# Mutations in a minibinder directed at a bacterial SCP2 domain-containing protein

Target, a bacterial SCP2 domain-containing protein: MSASEFLNMLPPAYDAEAADGAEGTVQLNVSTPAYVVLTSDGLTVHDGTAADPDVTLIASDEDLISVLRGDLDGVEAFLAGKLQVEGDLQLAKDIPTFFNKDQLA

Starting binder, 76 residues: SNKMKEELYEKVDYLWERLEILIRQYGKDDPVVKLNHFKTEQLEELVAEADEEEDEKLMELIDSAEDRQEREIAKQ

Backbone model:
Amino acid sequence: MSASEFLNMLPPAYDAEAADGAEGTVQLNVSTPAYVVLTSDGLTVHDGTAADPDVTLIASDEDLISVLRGDLDGVEAFLAGKLQVEGDLQLAKDIPTFFNKDQLA
Amino acid sequence: SNKMKEELYEKVDYLWERLEILIRQYGKDDPVVKLNHFKTEQLEELVAEADEEEDEKLMELIDSAEDRQEREIAKQ
């Protein structure tokens, strides 16, 4: 499964209460770059590169999918260099907690 | 083992010491410093919480962090 196909699963899996009002733009620099926008209304997915993202995540498609599914610990991936992060490091650490994992399987 | 846990704590202390070098080179607000500071904090928390099975994995992660710090220091 490519990251782009996987990202379409994120909006219905997004749990705004778990995100505790987090708002911002998350750039995902994977095989086909995309970004997600978090608002009080939910999460939306967009192709390409955001003008001014709050945080940028760089990873392989497989590693990003694994982190968001909970199959790979995000902090461990970050420490091992499998997930590179630019910008808001705390937001990056929190992102995997924003999703219902049952809906990402 | 107690020996591996002692080594992990010593390596974390070493990461903190090297971070001070990065702060003097780059300034505390530089992205290089912020990134390495955050990594060191996360590693310290993991070492404190880890059981014996996790200690070997943490050794690998800390070695990677040390290598990254050394590369950043060497860029000067």

The site is largely helical, with a hydrophobic patch formed by target V75, F78, L79, A80 and L89 and bordered by charged residues, including E76 and K93. The starting binder meets it with L35, F38, K39, Q42 and L43 from helix 2, and K57 and L61 from helix 3.

All structures and outcomes here are computed predictions, and no binding has been measured. Each design is compared with the parent sequence, meaning the best sequence up to that point. Mutations always refer to the binder.

## Design 1: Q42->N

Binder Q42, in helix 2, lies against target V75, L79 and K93 and hydrogen bonds to K93. With asparagine, predicted affinity declines sharply from the parent sequence. No reliable pose emerges, but a side chain one carbon shorter may reach too little of the site to hold this starting interface together.

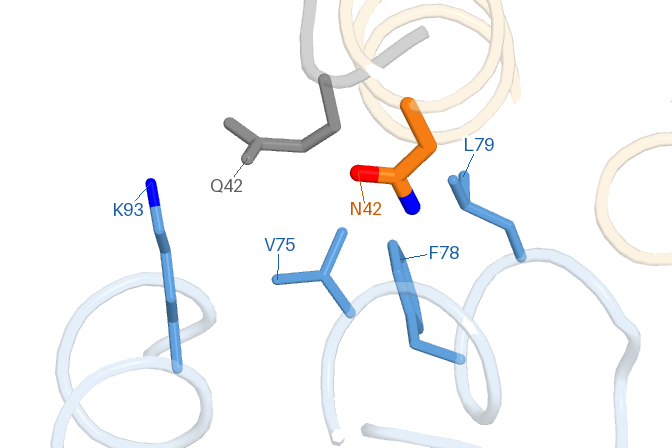
Q42->N laid onto the parent's pose, with the old side chain in gray, the new one in orange, and target V75, F78, L79 and K93 in blue. Here and below, any dashes link polar atoms that lie close in one sampled model; the text goes by what most predictions agree on, which may be fewer bonds.

## Design 2: L43->Y

Binder L43, in helix 2, rests against target L79. The tyrosine variant is predicted to bind much more loosely than the parent sequence. Its placement is uncertain, possibly because a large ring with a polar tip fits poorly where two leucines met.

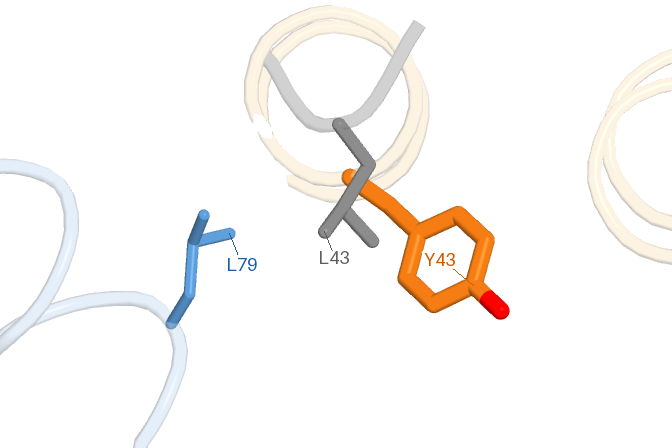
L43->Y laid onto the parent's pose, beside target L79.

## Design 3: L46->K

Binder L46, in helix 2, only grazes target V75 and L79. When it becomes lysine, predicted binding rises greatly, and the mutation is carried forward. K46 lies along target V75 and forms a salt bridge with target D73, while binder E45 gains one with target K93. Lysine plausibly helps this parent by offering a hydrocarbon stem to the patch and a positive charge to its acidic rim.

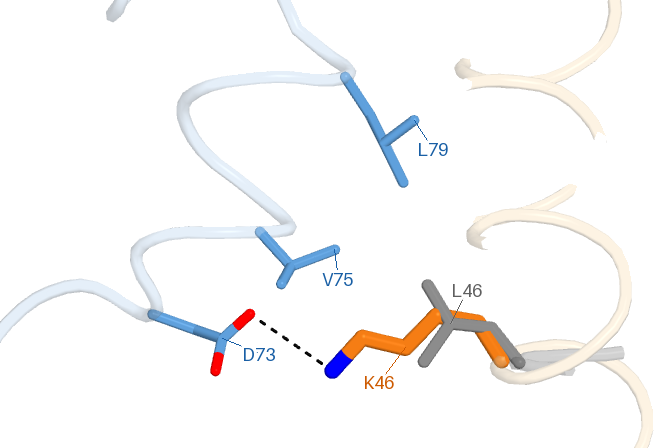
L46->K with target D73, V75 and L79.

## Design 4: F38->N

Binder F38, in helix 2, sits against target F78, L89 and K93. In the prediction, the asparagine mutant looks like a long step backward. No dependable pose is found; a small polar amide probably cannot replace the ring's broad hydrophobic surface.

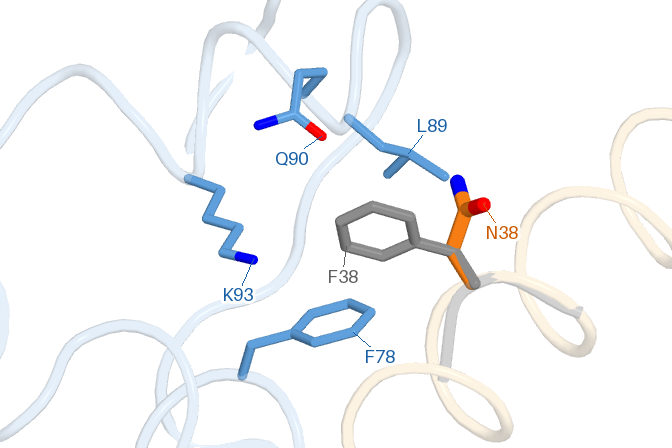
F38->N laid onto the parent's pose, with target F78, L89, Q90 and K93.

## Design 5: T40->I

Binder T40, in helix 2, has no consistent contact with the target. Modelled engagement strengthens with isoleucine, which joins the parent sequence. I40 makes no lasting contact either, so the interface does not explain the gain. Isoleucine may stabilize the binder itself, being more hydrophobic and better suited to a helix than threonine.

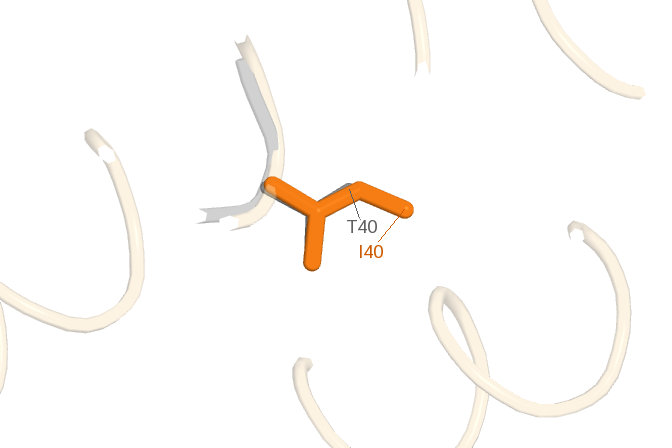
T40->I, with no target residue near enough to be drawn.

## Design 6: L61->N

Binder L61, in helix 3, contacts target L79 and A80. Against the parent sequence, the asparagine variant's computed binding is judged far worse. The complex cannot be placed with confidence, which suggests that helix 3 needs a nonpolar side chain against these two residues.

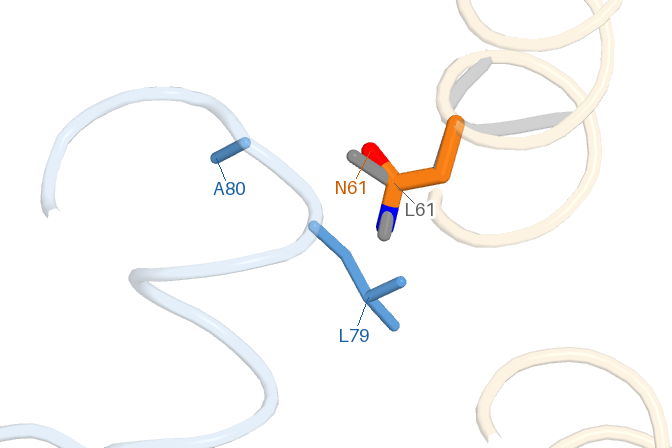
L61->N laid onto the parent's pose, with target L79 and A80.

## Design 7: F38->V + Q42->E + E45->F

All three helix 2 residues meet target K93. Binder F38 also touches target F78 and L89, Q42 supplies a hydrogen bond and touches target V75, and E45 supplies a salt bridge. Predicted affinity falls steeply from the parent sequence, and no credible pose remains. Losing both the ring at 38 and the salt bridge is a likely cause, though the mutations cannot be separated.

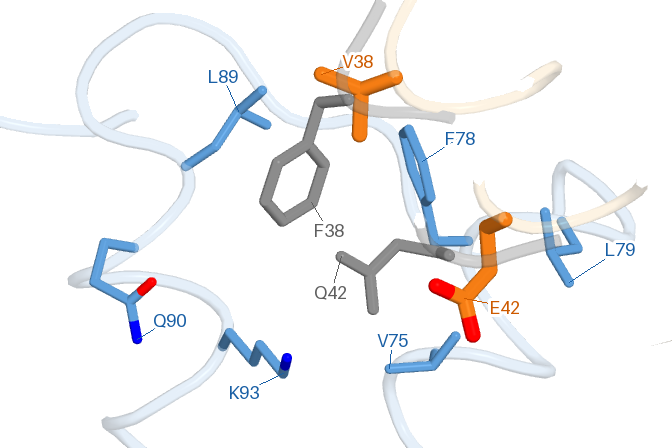
F38->V + Q42->E with target V75, F78, L79, L89, Q90 and K93.

## Design 8: L43->V

Binder L43, which touches target L79, is here given a smaller side chain. The variant is expected to bind more loosely than the parent sequence. V43 still reaches target L79, so no lost contact accounts for the decline. The shorter, β-branched valine may fit less snugly or support the helix less well.

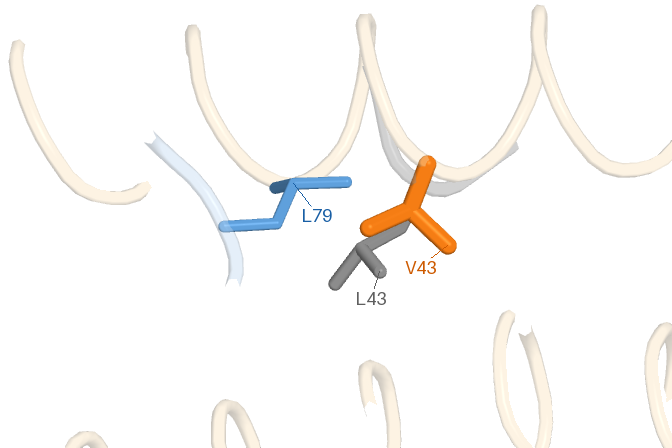
L43->V beside target L79.

## Design 9: L35->T + A65->V + R71->E

Binder L35, in helix 2, contacts target F78 and L89, whereas A65 and R71, in binder helix 3, have no stable target partner. With all three mutations, predicted binding goes up, and the set is carried forward.

T35 retains only target F78, V65 reaches target L79, and E71 remains without a target partner. Binder K46 now also touches target L79, binder L61 meets target E76, and binder S64 hydrogen bonds to the backbone of target L79. Closer enclosure of that leucine may underlie the gain, but no single mutation can be credited.

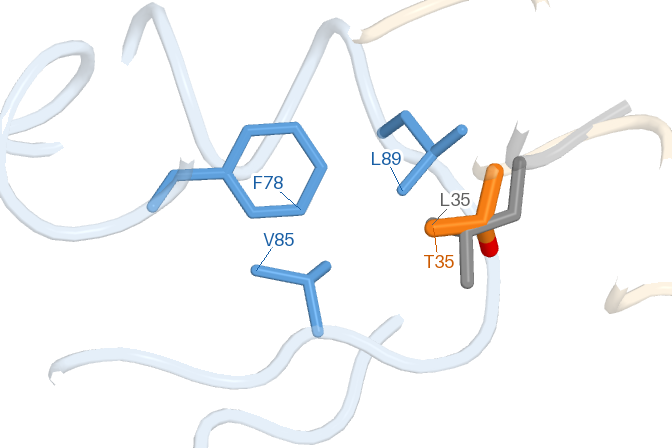
L35->T with target F78, V85 and L89.

## Design 10: Q42->N

In the current parent sequence, binder Q42 touches target V75 and K93 and hydrogen bonds to the latter. This time the asparagine mutant looks about neutral in the prediction, and Q42 stays. N42 keeps the hydrogen bond and the contact with target V75, although it no longer lies along target K93 and binder K46 leaves target L79. The contrast with design 1 suggests that the intervening mutations make the interface more tolerant.

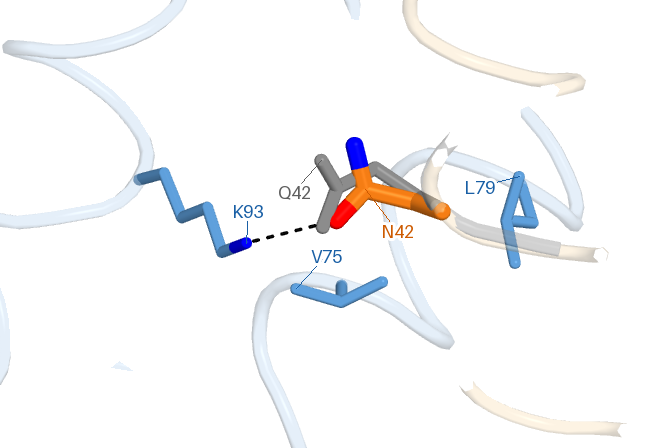
Q42->N with target V75, L79 and K93.

## Design 11: F38->H

Histidine puts a different ring where binder F38 meets target F78, L89 and K93. Modelled engagement wanes markedly. H38 keeps the two hydrophobic partners, but both it and binder Q42 lose target K93, and binder S64 loses its hydrogen bond. A smaller, more polar ring seems unable to seat the neighbouring residues in the same way.

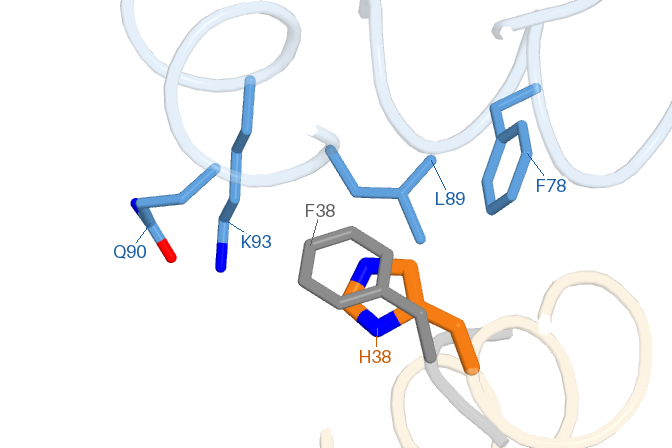
F38->H with target F78, L89, Q90 and K93.

## Design 12: T35->I + F38->Y + E45->R

Binder T35 touches target F78, binder F38 spans target F78, L89 and K93, and binder E45 pairs with that lysine. The variant's computed binding is judged far worse than that of the parent sequence. I35 and Y38 both contact target F78 and L89, but Y38 and binder Q42 lose target K93, and R45 puts a positive charge near it. Repulsion and the added hydroxyl may each contribute.

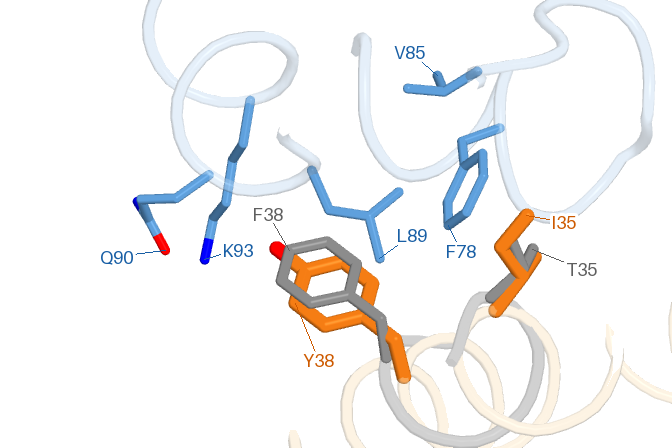
T35->I + F38->Y with target F78, V85, L89, Q90 and K93.

## Design 13: K3->P + Q42->N + R68->K

Binder K3 (helix 1) and R68 (helix 3) make no regular target contact, while Q42 meets target V75 and K93. Predicted affinity shows no real departure from the parent sequence, which is retained. The contacts change as in design 10, with N42 preserving the hydrogen bond. P3 and K68 stay out of the interface, which probably explains why they are tolerated.

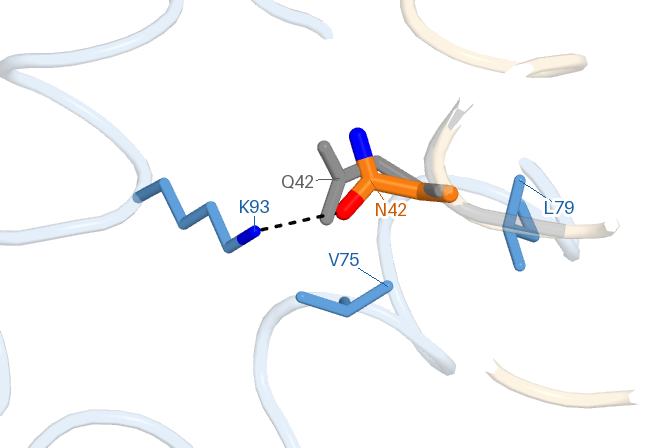
Q42->N beside target V75, L79 and K93.

## Design 14: Q42->L + L43->F + L61->F

Binder Q42 hydrogen bonds to target K93, binder L43 touches target L79, and binder L61 covers target E76, L79 and A80. The variant is predicted to bind far more loosely than the parent sequence.

Both phenylalanines keep their predecessors' partners, and L42 touches target V75, F78 and K93 but cannot form the hydrogen bond. Binder E45 loses its salt bridge, and binder K46 and S64 lose their links to target L79. Together, these hydrophobic replacements appear to disturb more than they add.

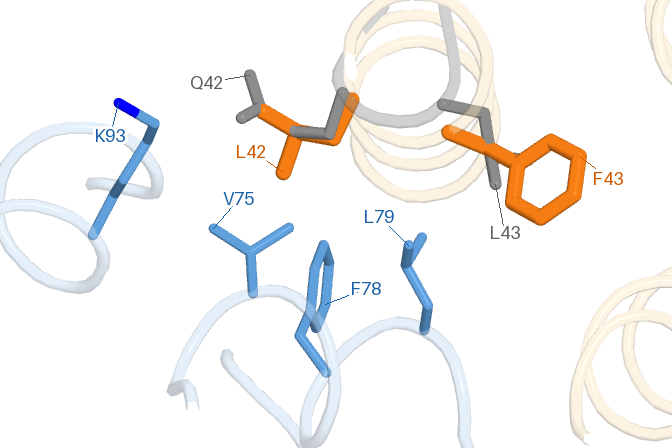
Q42->L + L43->F with target V75, F78, L79 and K93.

## Design 15: E45->D

Binder E45 forms a salt bridge from helix 2 to target K93. When it is shortened to aspartate, predicted binding stays about level, and the parent sequence is kept. D45 has no persistent target contact, so the bridge seems dispensable here, as ion pairs exposed to water often are.

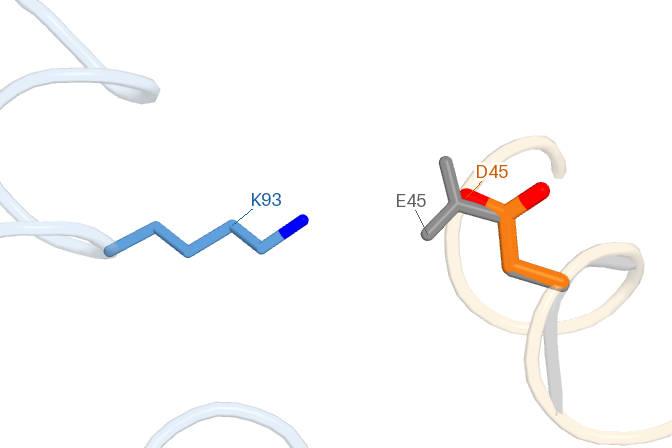
E45->D with target K93.

## Design 16: F38->L

Leucine offers an aliphatic side chain where binder F38 contacts target F78, L89 and K93. As modelled, the mutant looks like a major setback. L38 holds target F78 and L89, but binder positions 38, 42 and 45 all lose target K93. Hydrophobicity alone appears insufficient; the phenyl ring may hold that lysine in place for its polar partners.

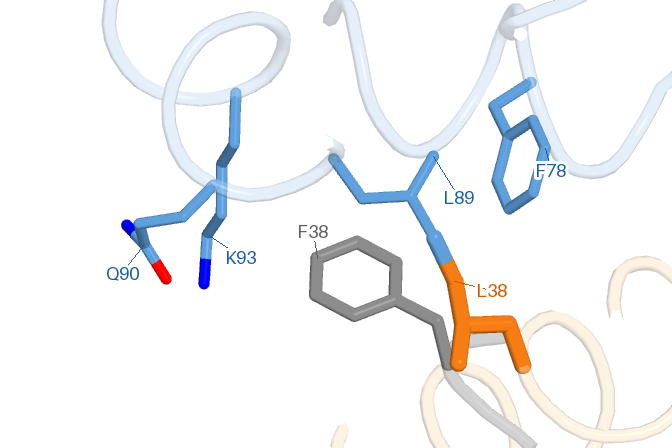
F38->L with target F78, L89, Q90 and K93.

## Design 17: K39->I

Binder K39, in helix 2, lies across target F78 and L79. With isoleucine, predicted engagement weakens greatly. I39 touches both residues, and the only lost interaction is the hydrogen bond from binder S64 to the target backbone. The contacts explain so large a decline only in part, though a branched side chain may crowd a space that flexible lysine fits.

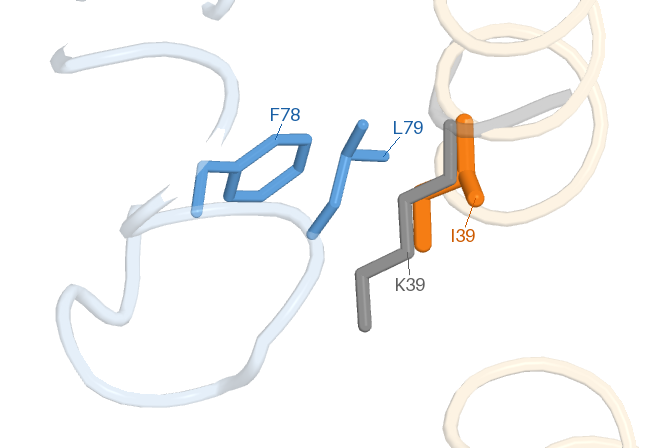
K39->I with target F78 and L79.

## Design 18: K46->L

Binder K46 pairs with target D73 and touches target V75 and L79; this mutation restores the starting leucine. Computed binding is judged about equivalent to that of the parent sequence, so K46 remains. L46 has no salt bridge and only brushes the two hydrophobic residues. Given the large gain in design 3, the mutations adopted since may have reduced the reliance on lysine.

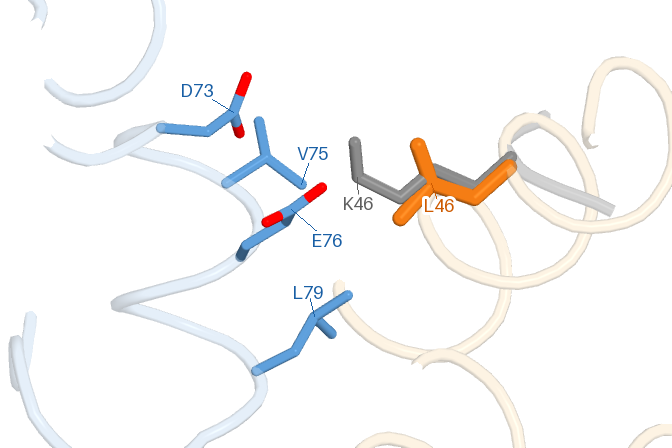
K46->L with target D73, V75, E76 and L79.

## Design 19: K39->R + E45->D + K57->A

Binder K39 contacts target F78 and L79, while binder E45 and K57 (helix 3) form salt bridges with target K93 and E76, respectively. Predicted affinity drops far below that of the parent sequence.

The pose shifts: R39 retains only target L79, both bridges vanish, and A57 just skims target Q90. Binder K46 and S64 lose their links to target L79, and binder L61 leaves target E76. Since E45->D alone is tolerated, suspicion falls on the other two mutations, singly or together.

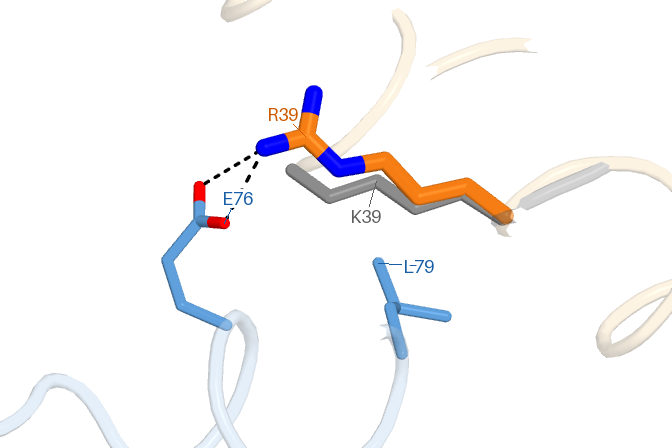
K39->R with the parent binder laid onto the new pose, beside target E76 and L79.

## The final sequence and what the target favors

The best sequence overall is design 9, which carries L35->T + T40->I + L46->K + A65->V + R71->E. It is predicted to bind far better than the starting binder, and its interface is modelled with confidence.

Final binder: SNKMKEELYEKVDYLWERLEILIRQYGKDDPVVKTNHFKIEQLEEKVAEADEEEDEKLMELIDSVEDRQEEEIAKQ

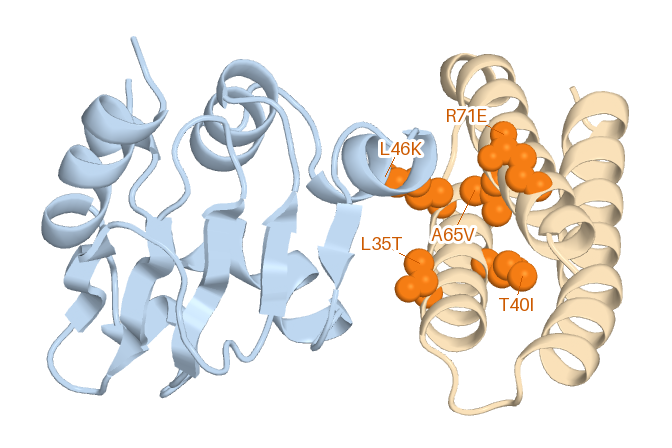
The final complex, with the target in pale blue, the binder in pale orange, and side chains that differ from the start as orange spheres.

The predictions most clearly favor phenylalanine at binder position 38, against target F78, L89 and K93. They also favor a close fit around target L79, supplied by a long, flexible lysine at binder position 39 and leucines at 43 and 61. Binder V65 and the S64 hydrogen bond extend this enclosure, although neither is tested alone, and isoleucine at 40 appears to help indirectly.

At the rim, the favored binder has an amide at 42 and an acid at 45 facing target K93, with lysines at 46 and 57 facing target D73 and E76. Positions 42 and 46 matter greatly in the starting binder, whereas the final one tolerates Q42->N, E45->D or K46->L individually.

The predictions argue against replacing binder F38, even with histidine or leucine, and against branching at 39, resizing 43 or making 61 polar. On the weaker evidence of combined mutations, they also discourage placing a positive charge beside target K93, removing the lysine that faces target E76, and trading polar contacts for hydrophobic bulk.